The target, a DUF4180 domain-containing protein from Nocardiaceae, had the sequence: MTTFQPTTKGDELMVYDDTGDPVEALDAIGATWGHEVAAVAIPISRLPPGFLDLSTGVAGEYLQKMVQYKVLIAIVGDISTEVGRSEPLAAFVRESNRGRHVWFVNTVDDVHARVA

The starting binder, a nanobody of 121 residues, had the sequence: QVQLVESGGGLVQAGGSLRLSCAASGYTSGILIRGWFRQAPGKEREGVAAMFVFDDIRLYADSVKGRFTISRDKGKNTVYLQMDSLKPEDTATYYCAAKISDEDNKQTFQWGQGTQVTVSS

The two are predicted to dock like this:
Amino acid sequence: MTTFQPTTKGDELMVYDDTGDPVEALDAIGATWGHEVAAVAIPISRLPPGFLDLSTGVAGEYLQKMVQYKVLIAIVGDISTEVGRSEPLAAFVRESNRGRHVWFVNTVDDVHARVA
Amino acid sequence: QVQLVESGGGLVQAGGSLRLSCAASGYTSGILIRGWFRQAPGKEREGVAAMFVFDDIRLYADSVKGRFTISRDKGKNTVYLQMDSLKPEDTATYYCAAKISDEDNKQTFQWGQGTQVTVSS
């Protein structure tokens, strides 16, 4: 289930709930059709298995599609355990959060604050 | 920027078919997704079909699945909407649209001027 939440700039956040099967990158991109979407907020639980293990290549493939179609993705949830176990992930999260193509945040409200 | 020009609209009896065309010109290398919307008088504009430029993915509104087909030519400058088994409810102005990335990643949608499709009973 997705909802579209207005931002202070007049566009929308597309927000996935935390229930259901993993969301494929192209399905998320396609769901933005017809909406002016500032970012897509996806909970950790809705990402493909292996996403947070960078060695699997899952995140790379997923995020490459988001970049190719110019969709800003915000990954929502507490990943402190995974970050603590992997310096490559920790570095990726830090660098990603400095840019505007993928963000790792704790809550949807954090996404709203960042797009403001 | 990108210019989009629709053609192929007209009057058709229920059960008939039409094929809409959308030619793109200008900054076409920035196009990411192409598709069609429609708007009937007094109703909101709704998405009808879309086609991803870099992947073989097509999207359809539930109300048109199995009846409408989006496609493109080999040159990728023209996108088509084949509309079969038309119903009076399909009567609307049909707009082609494109999701576009400009140099600043700002512009998100470009629209054509619209072509009228009228389905009589």

The site comprised a helical stretch of the target from Leu26 to Thr32, the loop from Trp33 to Val37, a second helical stretch bearing Lys65, Gln68 and Tyr69, and the loop residues Lys70, Val71, Arg100 and His101. Both chains are numbered sequentially, without an antibody numbering scheme. All structures and outcomes were computed, not measured. Each step altered the binder and was compared with the baseline, the best design up to that point.

The first step, Arg34Lys, replaced a CDR1 residue that only grazed target Trp33. It was predicted to be tolerated, leaving the baseline unchanged. Lysine kept the positive charge and was equally marginal to the interface.

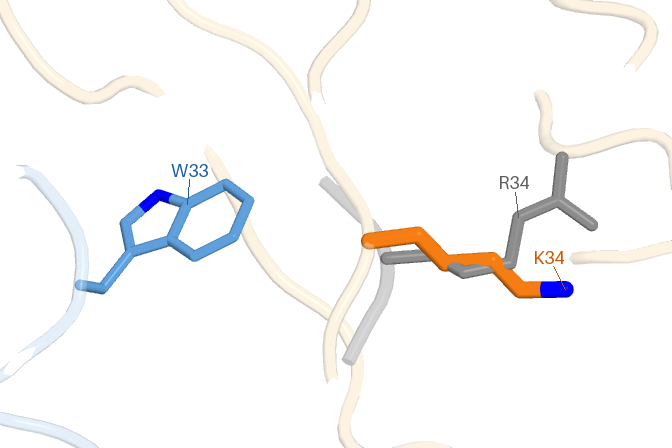
Arg34Lys beside target Trp33, with the old side chain gray, the new one orange and the target's residues blue. The close-ups each come from a single predicted structure, whose polar contacts are dashed; the discussion ignores those that don't recur across predictions.

Asp55Arg/Leu59Ser/Phe109Thr followed. In CDR2, Asp55 had a salt bridge to target Lys65 and hydrogen bonds to Tyr69, while Leu59 lay against target Gly30; Phe109 in CDR3 covered target Trp33 and Gly34. The variant ranked far lower. Arg55 gained a hydrogen bond to target Gln68 but forfeited the salt bridge, and both smaller residues lost their packing. Charge reversal and lost nonpolar contact may each have contributed.

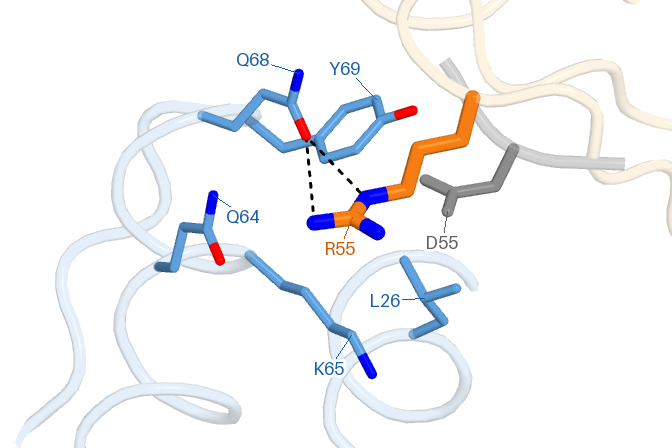
Asp55Arg with target Leu26, Gln64, Lys65, Gln68 and Tyr69.

Arg34Trp/Ala50Ile enlarged the marginal CDR1 residue and a CDR2 alanine resting on target Trp33. The ranking held level, and neither substitution was kept. Trp34 stayed peripheral. Ile50 reached target Gly30 as binder Leu59 lost it, perhaps an even exchange.

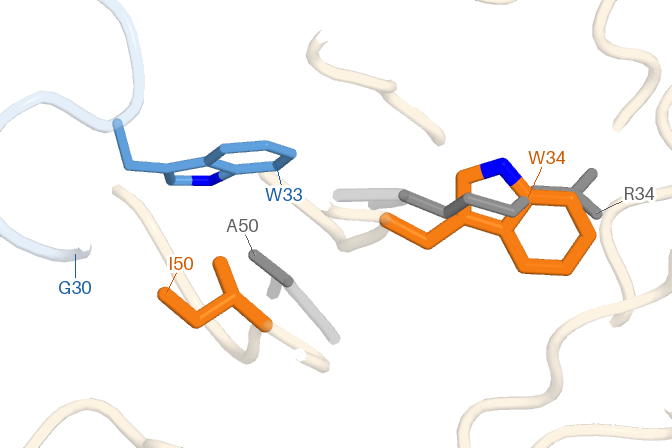
Ala50Ile and Arg34Trp with target Gly30 and Trp33.

In CDR3, Ser101Ala/Gln107Trp replaced a serine lying against target Lys70 and a glutamine without a stable partner. The pair was predicted to stabilize the complex and became the baseline. Trp107 took over the packing on Lys70, plausibly because a broad ring suits lysine's long aliphatic chain. Binder Lys99 also gained hydrogen bonds to the target backbone at Tyr69 and Lys70, and binder Asn105 to that of Arg100.

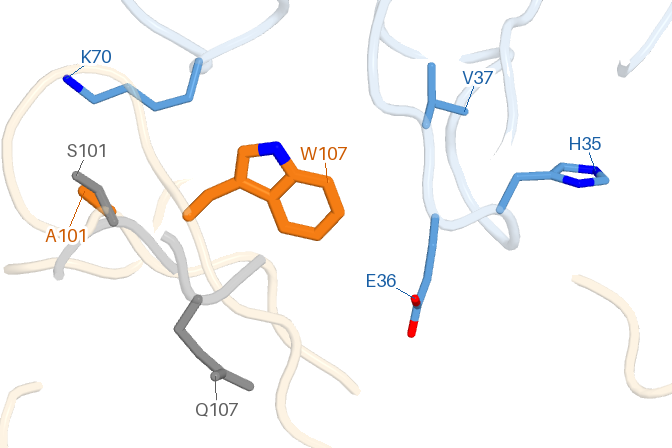
Gln107Trp and Ser101Ala with target His35, Glu36, Val37 and Lys70, the old binder superimposed on the new pose.

Leu32Asn/Phe109His made two hydrophobic residues more polar: Leu32 in CDR1, which contacted target Tyr69 and Lys70, and Phe109, which contacted target Trp33. This design ranked lower and was dropped. His109 still met Trp33, and Asn32 hydrogen-bonded to the Tyr69 backbone but no longer covered Lys70. The new polar contact apparently did not repay the lost packing.

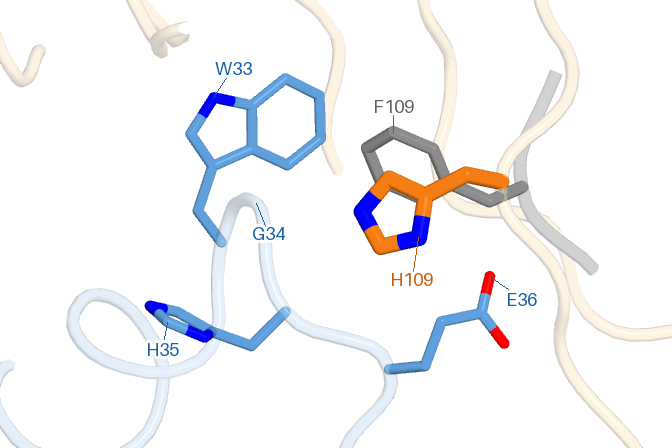
Phe109His with target Trp33, Gly34, His35 and Glu36.

The next step, Leu32Gly/Leu59Ile/Ala97Leu, changed the same CDR1 leucine, the leucine on target Gly30 and a CDR3 alanine on target Trp33. It was predicted to be severely damaging. Ile59 and Leu97 retained their partners, whereas Gly32 hardly reached target Tyr69. Removal of that side chain was a likely cause, although crowding at position 97 could not be excluded.

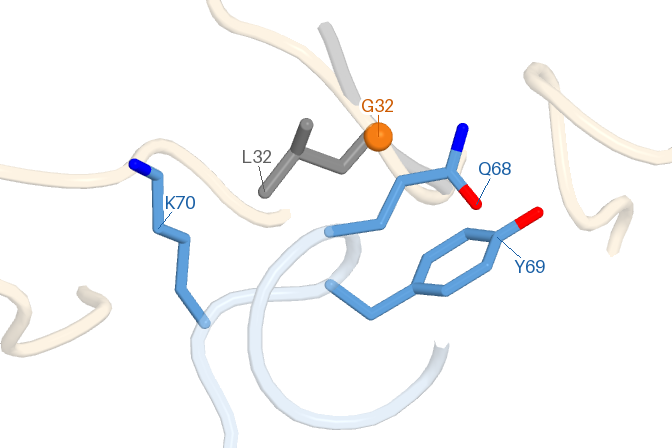
Leu32Gly with target Gln68, Tyr69 and Lys70.

Gly35Ala/Lys99Asn/Asp104His involved a CDR1 glycine close to target Trp33, the lysine bonded to the target backbone at Tyr69 and Lys70, and a CDR3 aspartate whose backbone bonded to Lys70. The variant ranked much lower and could not be reliably placed on the target. Asparagine may have been too short to replace Lys99, but no contacts were available to test this.

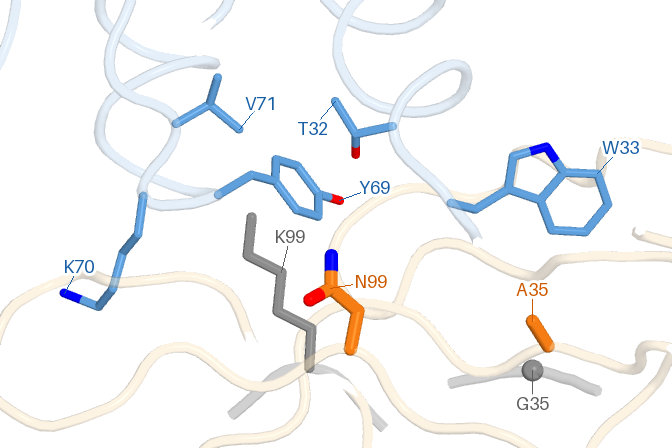
Lys99Asn and Gly35Ala with target Thr32, Trp33, Tyr69, Lys70 and Val71.

Phe52Leu shrank a CDR2 residue lodged among target Leu26, Ile29, Gly30 and Tyr69. It ranked higher and was carried forward. Leucine gave up Gly30 but kept the hydrophobic partners, and binder Trp36 gained a backbone hydrogen bond to target Trp33. The smaller side chain probably let the surfaces settle closer together.

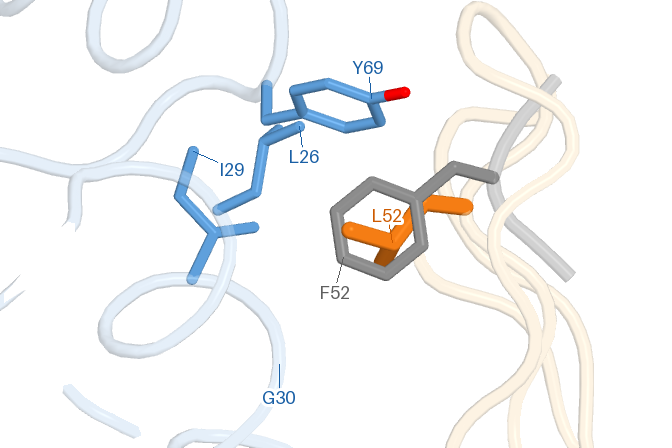
Phe52Leu with target Leu26, Ile29, Gly30 and Tyr69.

Arg34Leu removed the charge from the residue skirting target Trp33. The prediction was essentially unchanged, as was the baseline. Like lysine and tryptophan, leucine made little contact, suggesting that this position mattered little.

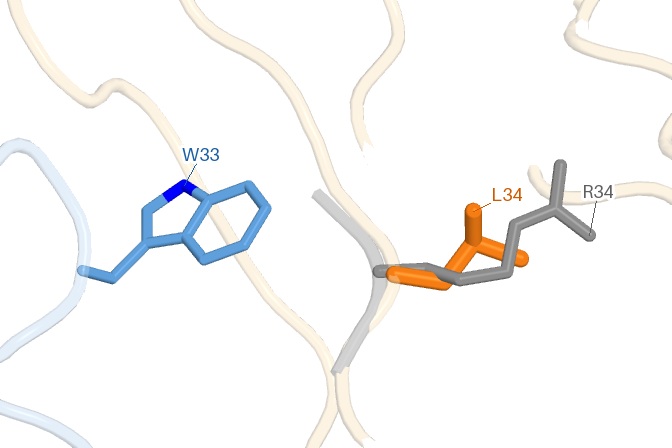
Arg34Leu beside target Trp33.

Arg34Phe/Leu52Lys altered that position together with the leucine contacting target Leu26, Ile29 and Tyr69. The pair was predicted to destabilize the complex greatly. Phe34 remained peripheral, while Lys52 lost Ile29. Given the tolerance at position 34, a charge in the hydrophobic patch was the likelier cause.

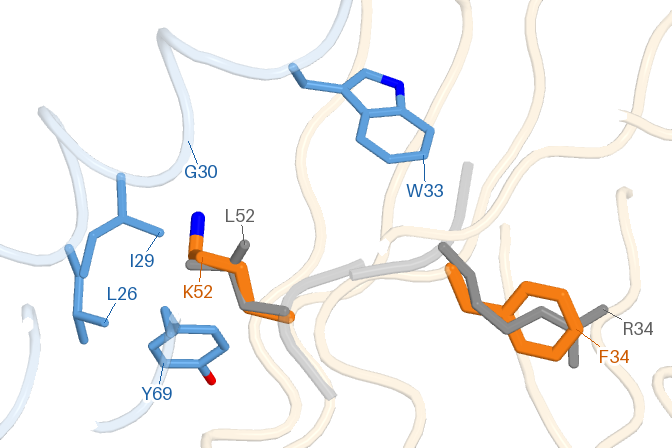
Leu52Lys and Arg34Phe with target Leu26, Ile29, Gly30, Trp33 and Tyr69.

Lys99Gln/Asn105Val replaced the lysine bonded to the target backbone and an asparagine resting on target His101. A steep fall in rank resulted. Gln99 merely brushed target Thr32 and Trp33, Val105 made little contact, and binder Trp36 lost its backbone bond. Glutamine presumably lacked the reach and charge with which lysine engaged the carbonyls of target Tyr69 and Lys70.

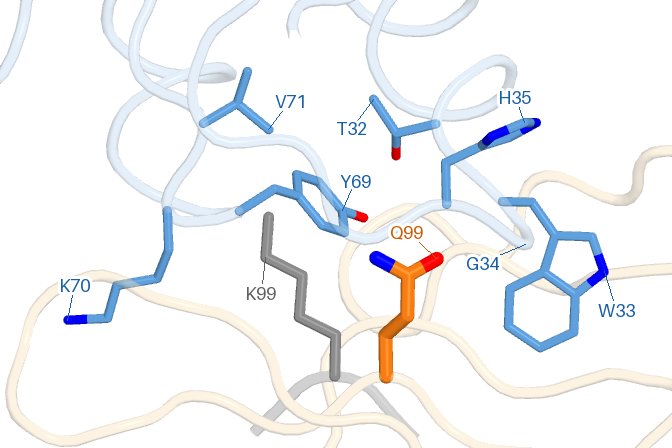
Lys99Gln with target Thr32 to His35 and Tyr69 to Val71.

Trp107Phe reduced the ring lying on target Lys70. It was predicted to be tolerated, though tryptophan was retained. Phenylalanine preserved the contact, so a smaller aromatic face seemed sufficient.

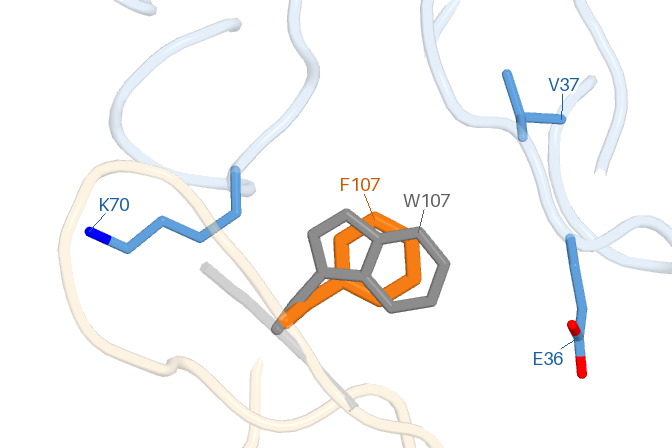
Trp107Phe with target Glu36, Val37 and Lys70.

Ile57Lys/Phe109Asp put charges in place of a CDR2 isoleucine just reaching target Leu26 and the phenylalanine on target Trp33. The variant ranked alongside the baseline and did not replace it. Lys57 packed against Leu26 and formed a salt bridge with target Asp27, while Asp109 left Trp33 and sat near the like charge of target Glu36. A gain and a loss may have cancelled.

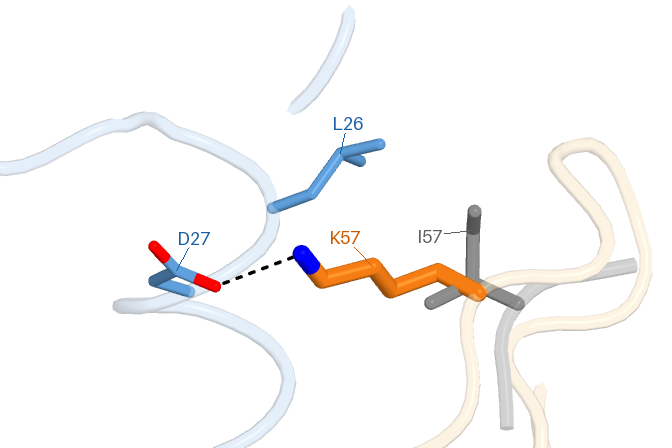
Ile57Lys with target Leu26 and Asp27.

Ala50Pro/Leu52Asp/Asn105Ser changed the residues that met target Trp33, the patch around Ile29, and His101, respectively. The combination was predicted to be highly damaging, and yielded no trustworthy binding geometry. A buried carboxylate or a proline distorting the strand could have been responsible, but the effects were not separable.

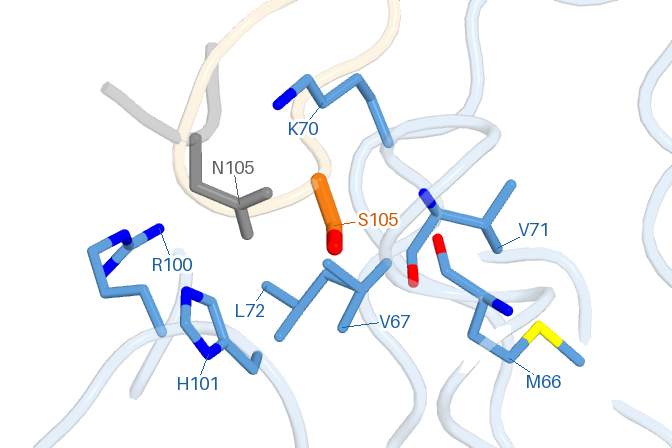
Asn105Ser with target Met66, Val67, Lys70, Val71, Leu72, Arg100 and His101, the variant superimposed on the earlier design's pose.

Phe109Tyr added a hydroxyl to the ring on target Trp33. The rank barely moved, and the baseline stood. Tyrosine kept Trp33 and also touched target Glu36, without evident benefit.

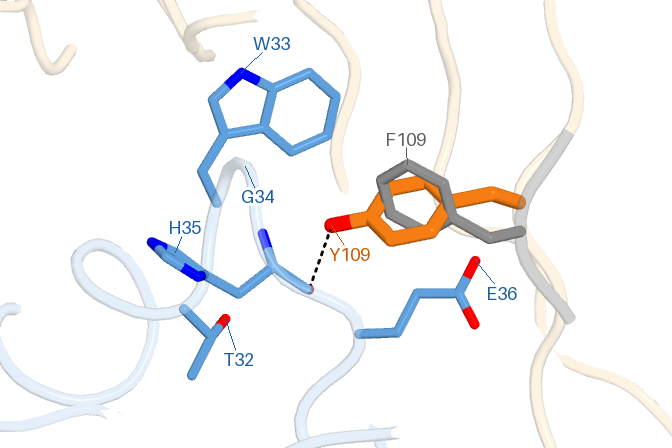
Phe109Tyr with target Thr32 to Glu36.

In Ile33Ala/Leu59Met/Asn105Asp, the outgoing CDR1 isoleucine had bridged target Trp33 and Tyr69, while the leucine and asparagine had met target Gly30 and His101. The design ranked lower. Met59 kept Gly30 and Asp105 formed a salt bridge with target Lys70, but Ala33 lost Tyr69, and binder Lys99 lost its bonds to the target backbone. These losses probably outweighed the new ion pair.

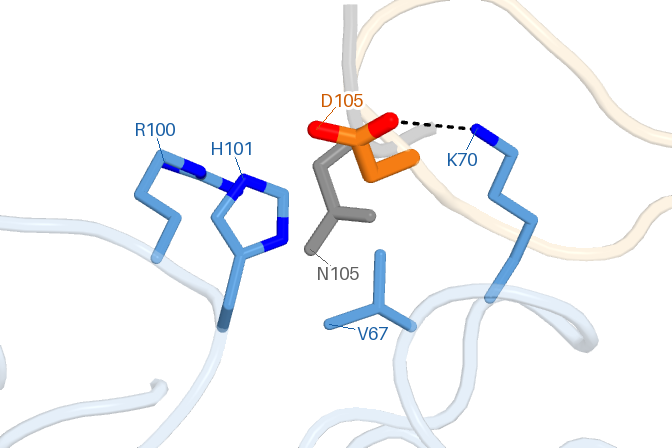
Asn105Asp with target Val67, Lys70, Arg100 and His101.

Ile57Tyr/Glu103Gly/Phe109Tyr replaced the isoleucine at the edge of target Leu26, a CDR3 glutamate with no steady partner, and the phenylalanine on target Trp33. The set was predicted to be advantageous and became the baseline. Tyr57 packed against target Leu26 and Asp27, hydrogen-bonding to the latter, and Tyr109 bonded to the target His35 backbone. Since Phe109Tyr alone had been neutral, Tyr57 was a plausible contributor, though Gly103 may also have helped by reshaping the loop.

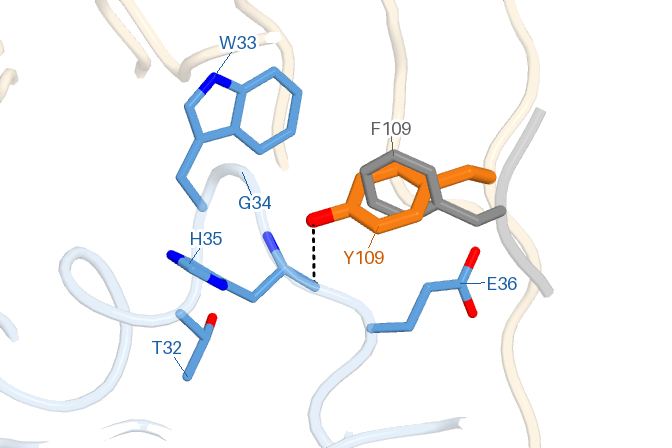
Phe109Tyr with target Thr32, Trp33, Gly34, His35 and Glu36.

Asn105Val/Lys106Ser removed an asparagine now hydrogen-bonded to target His101 and a lysine only grazing target Lys70. The pair was predicted to be tolerated but was not adopted. Val105 packed against target Arg100 and His101, apparently compensating for the bond. This tolerance pointed to Lys99Gln as the main liability in the earlier variant containing Val105.

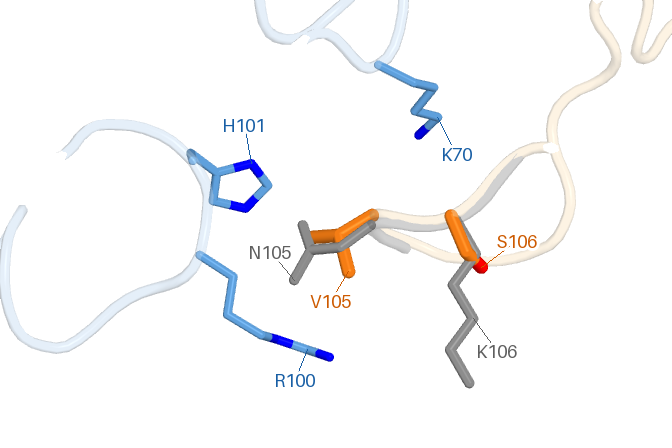
Asn105Val and Lys106Ser with target Lys70, Arg100 and His101.

Asp55Thr/Asn105Ser changed the aspartate linked to target Leu26, Lys65 and Tyr69, along with the asparagine bonded to target His101. It was predicted to destabilize the complex and was discarded. Ser105 found the target Arg100 backbone, but Thr55 lost the salt bridge and hydrogen bonds, and binder Ile33 slipped off Tyr69. Loss of the carboxylate, shared with Asp55Arg, was the more probable explanation.

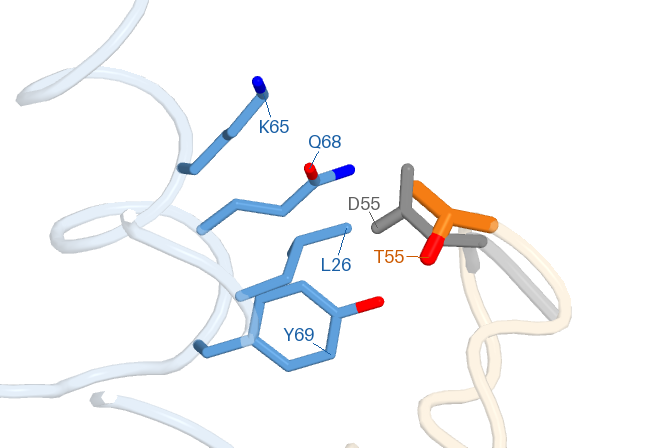
Asp55Thr with target Leu26, Lys65, Gln68 and Tyr69.

The best design carried Phe52Leu/Ile57Tyr/Ser101Ala/Glu103Gly/Gln107Trp/Phe109Tyr. It ranked far higher than the start and had a confidently predicted interface. Its sequence was: QVQLVESGGGLVQAGGSLRLSCAASGYTSGILIRGWFRQAPGKEREGVAAMLVFDDYRLYADSVKGRFTISRDKGKNTVYLQMDSLKPEDTATYYCAAKIADGDNKWTYQWGQGTQVTVSS

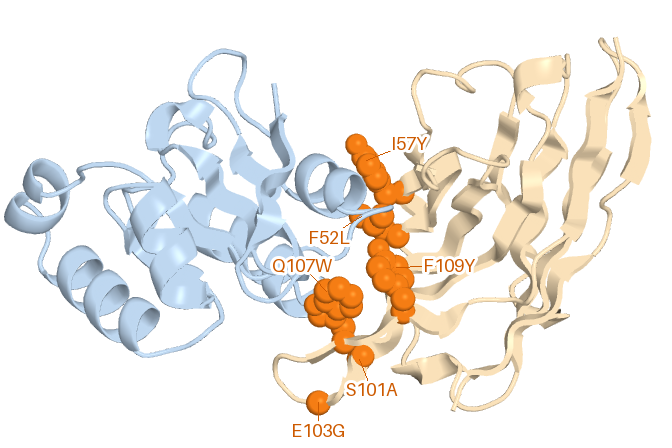
The final complex, with the target pale blue, the binder pale orange and side chains differing from the start as orange spheres.

Overall, the predictions favored nonpolar cover for target Trp33, Tyr69 and Lys70 and the patch around Leu26 and Ile29. On the binder, this meant leucine at 32, isoleucine at 33, leucine over phenylalanine at 52, and an aromatic ring at 107, with Phe37, Ala50, Ala97 and a ring at 109 surrounding Trp33. The favored polar anchors were binder Asp55, facing target Lys65 and Tyr69, and binder Lys99, reaching the target backbone; tyrosine at 57 appeared to suit target Leu26 and Asp27. Binder position 34 was permissive, and 105 accepted valine. The changes to avoid, inferred mostly from combined substitutions, were a charge at 52, smaller or polar residues at 32, truncation at 33, and replacement of Asp55 or Lys99.